# Mutating a minibinder against Spiroplasma dihydrofolate reductase

Target, Spiroplasma dihydrofolate reductase: MIKLIWAQTKSGIIGKDNKLPWKISQEMAFFKAMTINKAILMGRKTFEAIGSKALPDRQNFVLSSQNTSNSDNLEWIKDVNELIQKYKNNNKEDLMVIGGSQVYKLLFPFADELIVSIIKKDYDGDTKFPDLSFSDFRVYSEEEYDDFIVKKYERIF

Starting minibinder, 67 residues: SREEAIRRIRELAERGEERDALRAAREAILDFPNVEFIERLARILLPYIPRKRVQFLYDLAEYLREL

Predicted starting complex, target first:
């Protein structure tokens, strides 16, 4: 399955100066729990923002026009099409799309699920989640934490 | 083939089967990831389906054009 995962403010802010405007340990733990032992897809800017190192215990895919050396659990790709085909009809394995904004926009038409953490505090930022319609999805789970609420959406058509 | 996909998608859209037409379009663009083909699908769907729901085809075509 293909799943988008992100955290945002109520107003849709997902970043400031190429990093998160907040530091919420429980949300970082949630992100790890949702992505561990899965494939993850990110853009080059997101890869740089996490320190230009593959996240451990996950198959990392970085979408970029420039190739760098692949390694165990790190693969650079130019064309997302083959990756989408691998995961769109795969009930046993998940591709977790972790950003940034352009990669979310590109993969959204193919997403089976959306997993969004709504941060309770308001933060200023310079980057928003893309303006995309969720009309093809419904909320099937909502879980409240101390500092954020997780909403999970499933595609209904 | 591309022409079979176009024929099926057009027929679905003309019948008012919007969800099935969009699903078939998402499948066809993975089989034929070609800018001209994708933009042609978008033009076929626009008479029947709101632009907001067709917009993803133009977005994918733009992405492919920039590769």
């Amino acid at each position: 399955m293909i799943k988008l995962i992100w955290a945002q403010t109520k107003s849709g802010i997902i970043g400031k100066d190429n990093k998160l405007p907040w530091k919420i340990s429980q949300e970082m733990a949630f992100f790890k729990a949702m992505t561990i032992n899965k494939a993850i897809l990110m853009g080059r800017k997101t890869f740089e923002a996490i320190g230009s190192k593959a996240l451990p215990d996950r198959q990392n895919f970085v979408l970029s026009s420039q190739n760098t050396s692949n390694s165990d659990n790190l693969e650079w790709i130019k064309d997302v099409n083959e990756l989408i085909q691998k995961y769109k009809n795969n009930n046993k394995e998940d591709l977790m799309v972790i950003g940034g904004s352009q990669v979310y926009k590109l993969l959204f038409p193919f997403a089976d699920e959306l997993i969004v953490s709504i941060i309770k505090k308001d933060y200023d930022g310079d980057t928003k989640f893309p303006d995309l319609s969720f009309s093809d999805f419904r909320v099937y789970s909502e879980e409240e934490y101390d500092d954020f609420i997780v909403k999970k959406y499933e595609r209904i058509f | 083939s591309r022409e079979e996909a176009i024929r099926r998608i057009r027929e679905l859209a003309e019948r008012g089967e919007e969800r099935d037409a969009l699903r078939a379009a998402r499948e066809a663009i993975l089989d034929f990831p070609n800018v001209e083909f994708i933009e042609r699908l978008a033009r076929i769907l626009l008479p029947y389906i709101p632009r907001k729901r067709v917009q993803f085809l133009y977005d994918l075509a733009e992405y492919l054009r920039e590769l």

The binder's second and fourth helices lie against a hydrophobic patch formed by target residues L63, I84, L106, P109 and F110. Polar target residues border it, including N81 and Q85 in a helix and D131, S133 and D136 in a loop. All structures and binding effects here are computed, and none has been tested experimentally.

Each variant is built from and compared with the current lead, initially the starting design. Residues belong to the binder unless identified as the target's.

## Variant 1: R to E at position 26, L to F at 30, Y to L at 63

R26 rests on target P109, near the like charge of target R155. L30 contacts target N81, I84, Q85, K88 and F110, while Y63 lies against target L63 and L106 and hydrogen bonds to the target K78 backbone.

Predicted affinity is lower with these mutations. No reliable pose emerges, so any benefit from reversing the charge at 26 cannot be separated from the other changes.

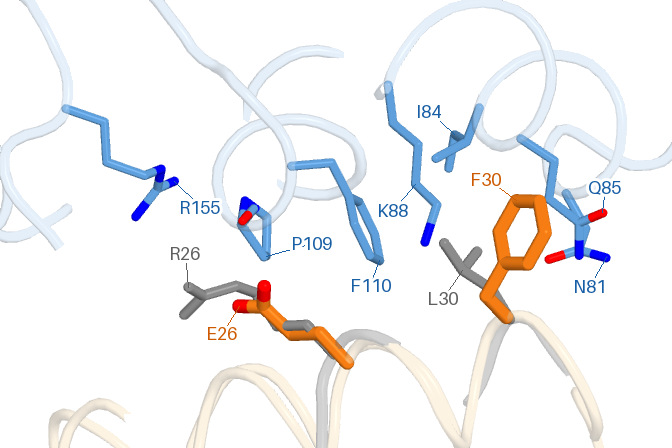
L to F at 30 and R to E at 26, overlaid on the lead's pose near target I84, F110 and R155, with old side chains gray, new ones orange and target residues blue. Only one of the repeated predictions is pictured each time, with dashes for its possible hydrogen bonds; only those that persist from model to model count as bonds in the text.

## Variant 2: L to F at position 30

L30 nestles among target I84, Q85, K88 and F110, its backbone hydrogen bonding to target N81 and Q85.

With this mutation alone, the variant scores below the current lead. Its placement is uncertain, but a rigid ring may be too bulky for the space leucine fills.

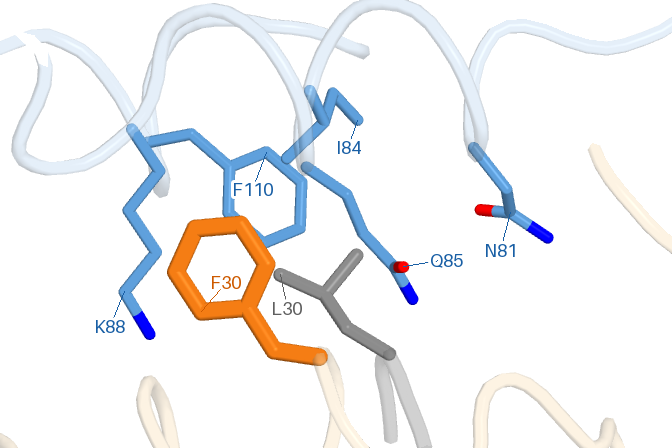
L to F at 30, among target N81, I84, Q85, K88 and F110.

## Variant 3: E to D at position 27, Y to R at 63, L to N at 67

E27 grazes target K88, and L67 grazes target K78. Y63 covers target L63 and L106.

Predicted binding is weaker, and the binder has no dependable placement. A plausible cause is the exchange of an aromatic ring for a charged group beside the target's leucines, though that mutation is not isolated.

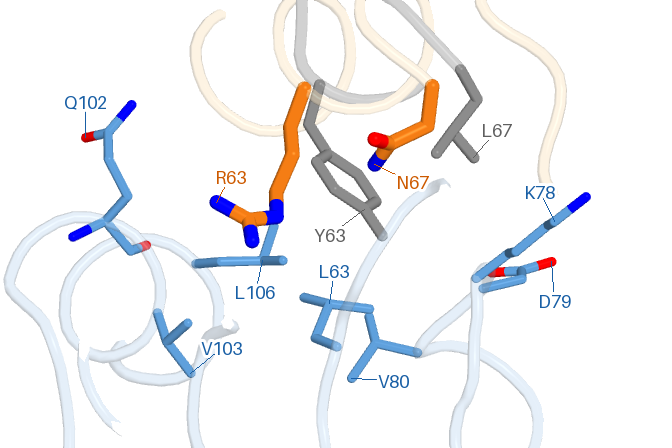
Y to R at 63 and L to N at 67, overlaid on the lead's pose near target L63, K78 and L106.

## Variant 4: E to R at position 27, L to F at 30, F to L at 56

E27 just reaches target K88, L30 sits against target I84 and F110, and F56 rests on target P109.

The combination scores below the current lead, with its contacts unresolved. Phenylalanine at 30 is unfavorable alone and may account for the decline.

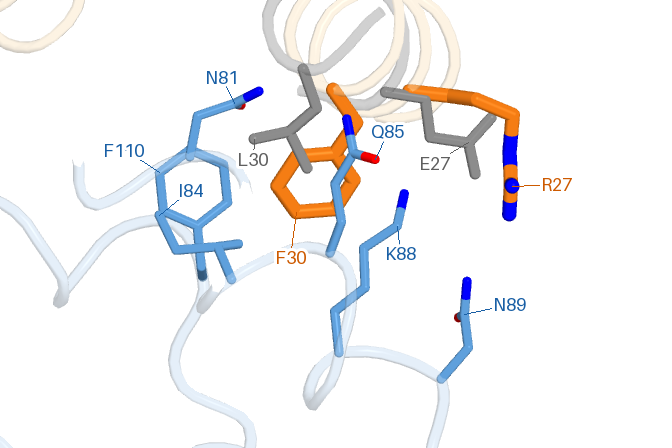
L to F at 30 and E to R at 27, overlaid on the lead's pose near target I84, K88 and F110.

## Variant 5: R to M at position 26, L to Q at 30, P to N at 33

R26 meets target P109, L30 meets target I84 and F110, and the loop residue P33 brushes target N81.

Predicted affinity is lower. The model gives no trustworthy pose, although glutamine's polar amide would probably be a poor partner for the hydrophobic surface under position 30.

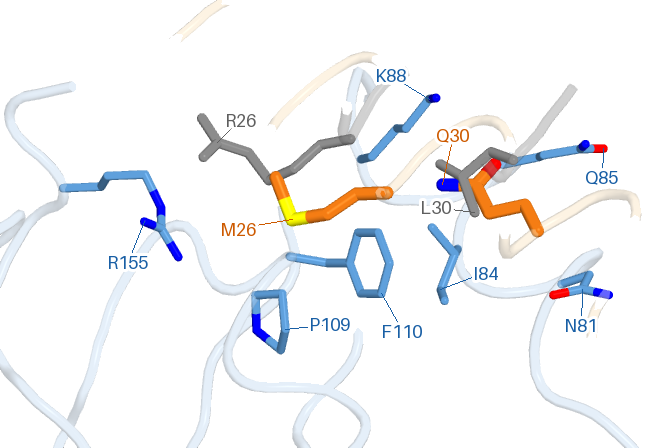
L to Q at 30 and R to M at 26, near target I84, P109, F110 and R155.

## Variant 6: P to F at position 33, I to F at 49

Both positions lie in loops. P33 makes only glancing contact with target N81, and I49 has no consistent target partner.

This variant scores above the starting design and becomes the current lead. F33 lies against target N81, while F49 stays out of steady contact. R26 gains a salt bridge to target D136, and the L30 backbone loses its hydrogen bond to target N81. The broader ring at 33 may improve packing at the site's edge, though an indirect contribution from F49 is possible.

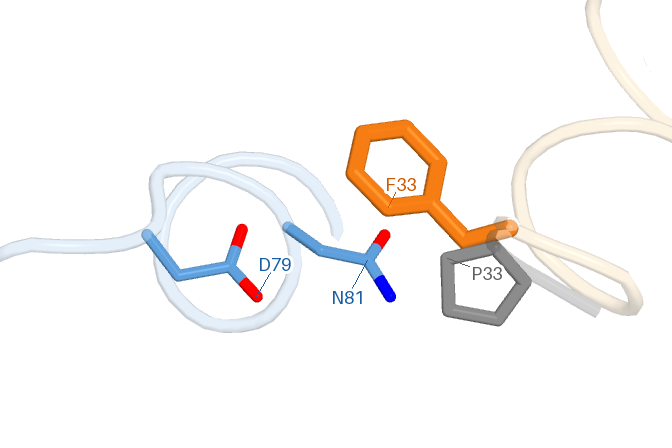
P to F at 33, beside target D79 and N81.

## Variant 7: I to V at position 29, L to I at 30, F to I at 33

I29 and L30 share target F110, L30 also touches target I84, and F33 covers target N81.

Predicted binding is far weaker, with no well-defined complex. All the replacements are hydrophobic, which suggests that side-chain size and branching also matter here.

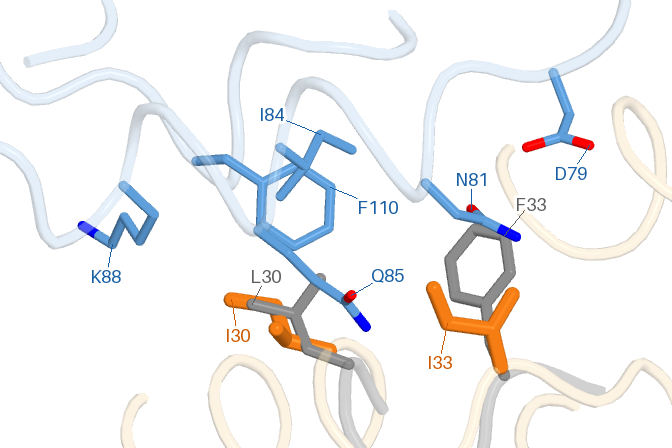
L to I at 30 and F to I at 33, near target N81, I84 and F110.

## Variant 8: L to E at position 67

The terminal L67 lightly touches target K78.

Predicted affinity is lower with glutamate. E67 remains in marginal contact with that lysine and forms no salt bridge, despite the opposite charge. The contacts do not explain the loss.

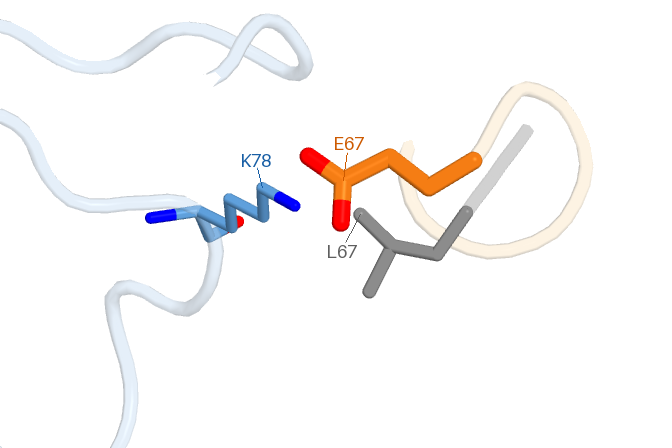
L to E at 67, beside target K78.

## Variant 9: F to P at position 33, F to P at 56, D to Y at 59

F33 rests on target N81. In the fourth helix, F56 meets target P109 and D59 meets target K105.

The variant scores far below the current lead and cannot be placed reliably. Proline at 56 removes a ring and a backbone hydrogen bond donor, so it may disrupt both packing and helix. The individual effects are not separated.

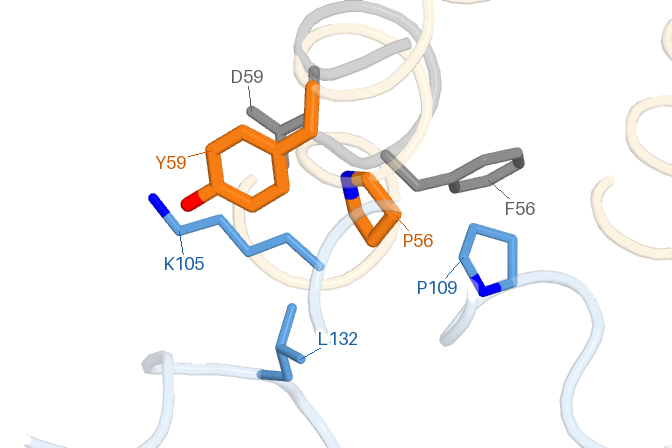
D to Y at 59 and F to P at 56, near target K105, P109 and L132.

## Variant 10: F to P at position 33, A to V at 42

F33 contacts target N81, while A42, in the third helix, has no lasting target contact.

Predicted binding is weaker. The restored proline hardly reaches target N81, V42 finds no steady partner, and R26 loses its salt bridge to target D136. This mirrors variant 6 and supports a role for F33, although V42 could also contribute.

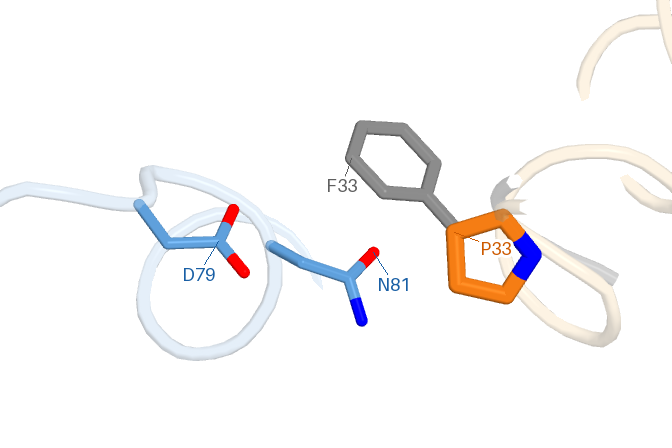
F to P at 33, beside target D79 and N81.

## Variant 11: F to S at position 33, K to H at 52

F33 sits on target N81. K52 runs along target D131, L132 and S133, forming a salt bridge with the aspartate.

Predicted affinity is much lower, and the pose is uncertain. Histidine, shorter than lysine and mostly neutral, probably cannot keep the salt bridge, while serine offers little packing surface.

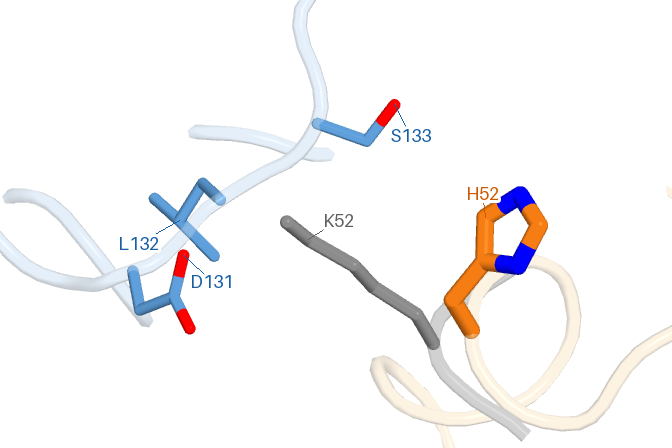
K to H at 52, beside target D131, L132 and S133.

## Variant 12: F to S at position 56

F56 presses against target P109.

This mutation alone makes predicted binding far weaker. No reliable contacts can be read, but aromatic rings pack well on proline, and a small polar serine probably leaves that surface uncovered.

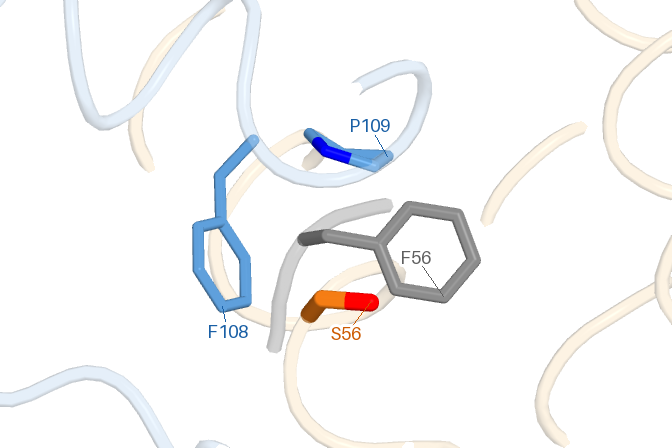
F to S at 56, near target F108 and P109.

## Variant 13: D to Y at position 59

D59 lies against target K105 without forming a salt bridge.

Predicted affinity is much higher, and Y59 joins the current lead. Tyrosine keeps the contact with target K105, while Q55 and Y63 gain hydrogen bonds to the target backbone at D131 and V80, respectively. The ring likely suits lysine's long hydrocarbon stem and helps seat the helix. In variant 9, the accompanying prolines apparently mask this benefit.

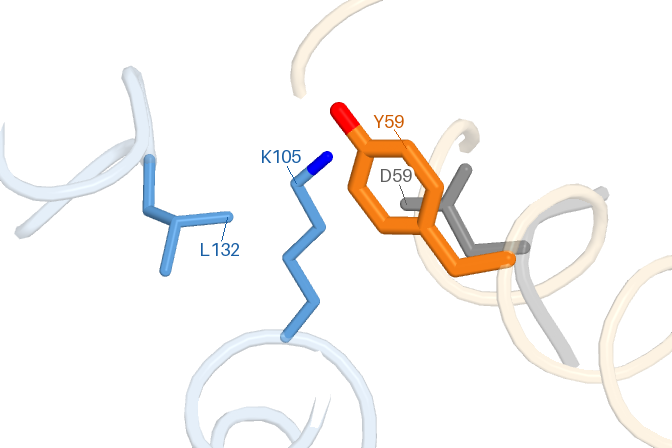
D to Y at 59, near target K105 and L132.

## Variant 14: L to F at position 30, F to N at 33, F to A at 56

L30 fits against target I84, K88 and F110, F33 against target D79 and N81, and F56 against target P109.

The result scores far below the current lead and lacks a credible pose. This is consistent with the separate penalties for a ring at 30 and a small residue at 56.

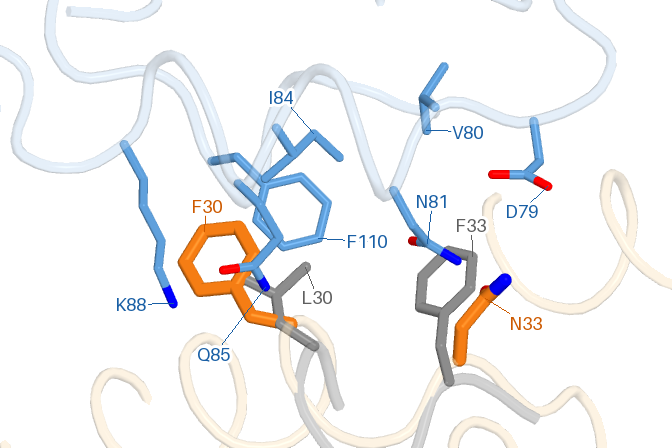
L to F at 30 and F to N at 33, near target D79, N81, I84 and F110.

## Variant 15: E to S at position 11, R to H at 19, L to V at 60

E11, in the first helix, makes no regular target contact. R19 leans on target F157, and L60 on target F110.

Predicted binding is far stronger, and all three mutations carry forward. H19 retains target F157 and adds a hydrogen bond to target D136. V60 contacts target L106, while S11 has no steady partner. The new bond and the shifted hydrophobic packing are both plausible contributors, but no mutation is tested alone.

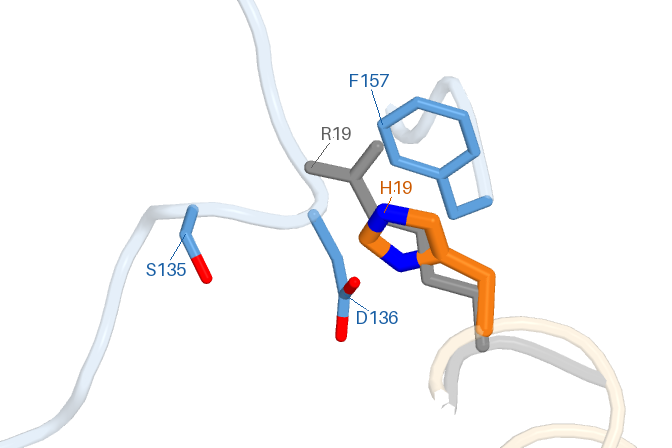
R to H at 19, near target S135, D136 and F157.

## Variant 16: I to Y at position 29, Y to Q at 63

I29 touches target F110. Y63 covers target L63, V80 and L106 and hydrogen bonds to the target backbone at K78 and V80.

Predicted affinity is far lower, leaving the binding geometry unresolved. Tyrosine may crowd position 29, and glutamine probably cannot replace the ring at 63.

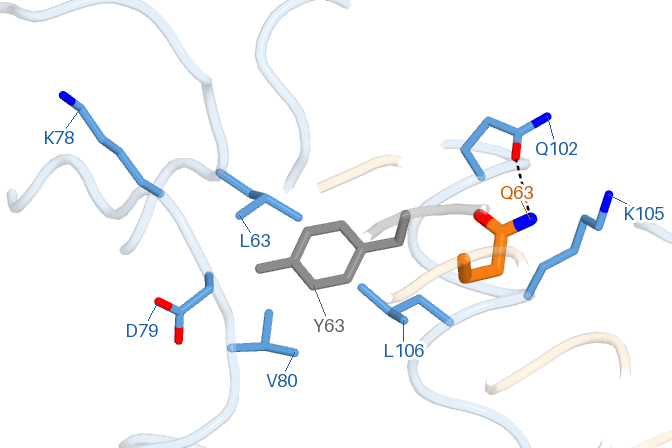
Y to Q at 63, among target L63, K78, V80 and L106.

## Variant 17: Q to F at position 55, E to K at 62

Q55 hydrogen bonds to the target D131 backbone, while E62 has no persistent target contact.

The variant scores below the current lead. Neither new residue steadily engages the target. Phenylalanine's inability to replace the hydrogen bond is a likely reason, though the charge reversal at 62 may also matter.

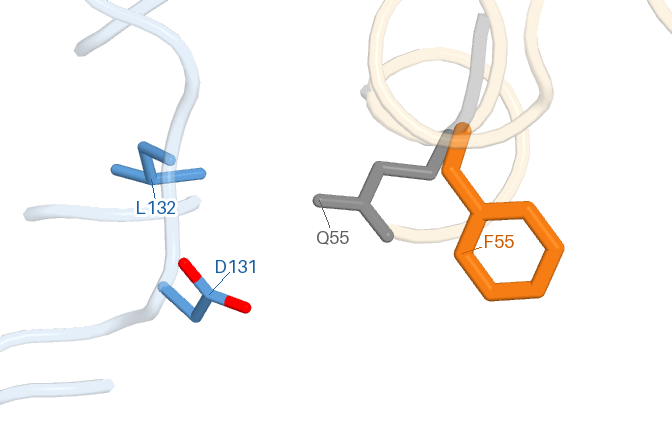
Q to F at 55, near target D131 and L132.

## The final design and what the target favors

Variant 15 is the best overall, with predicted affinity far higher than the starting design's. It carries F33 and F49 from variant 6, Y59 from variant 13, and its own S11, H19 and V60.

Final sequence: SREEAIRRIRSLAERGEEHDALRAAREAILDFFNVEFIERLARILLPYFPRKRVQFLYYVAEYLREL

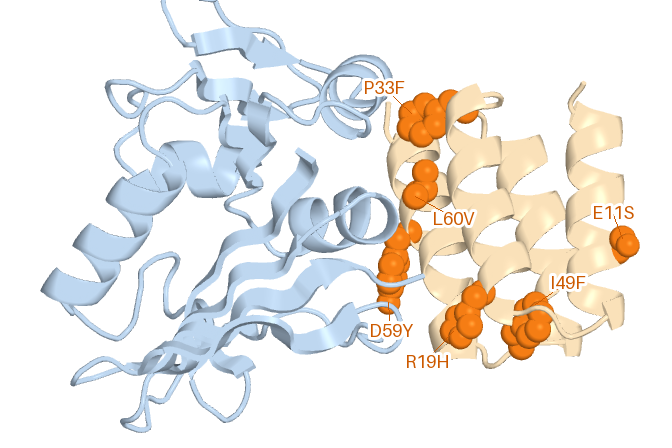
The final complex, with the target pale blue, the binder pale orange and side chains that differ from the start as orange spheres.

The predictions favor aromatic residues along the fourth helix: F56 on target P109, Y59 on target K105 and L132, and Y63 on target L63, V80 and L106, where it also bonds to the backbone. Single mutations support the choices at 56 and 59, whereas Y63 is only replaced alongside other residues. Aliphatic I29, L30 and V60 cover target I84, L106 and F110, and a ring at 33 appears to suit target N81.

Along the target's loop, the favored designs offer polar partners. K52 forms a salt bridge with target D131, and Q55 bonds to that residue's backbone. R26 and R53 pair with target D136, which also hydrogen bonds to H19.

The predictions argue against phenylalanine at 30, serine at 56 and glutamate at 67. Combined mutations also suggest avoiding proline in the fourth helix, other reshaping at 29 and 30, loss of the rings at 33 and 63, and removal of the polar contacts at 52 and 55. Opposite charge alone is a poor guide here: beside target K105, tyrosine gives much stronger predicted binding than aspartate.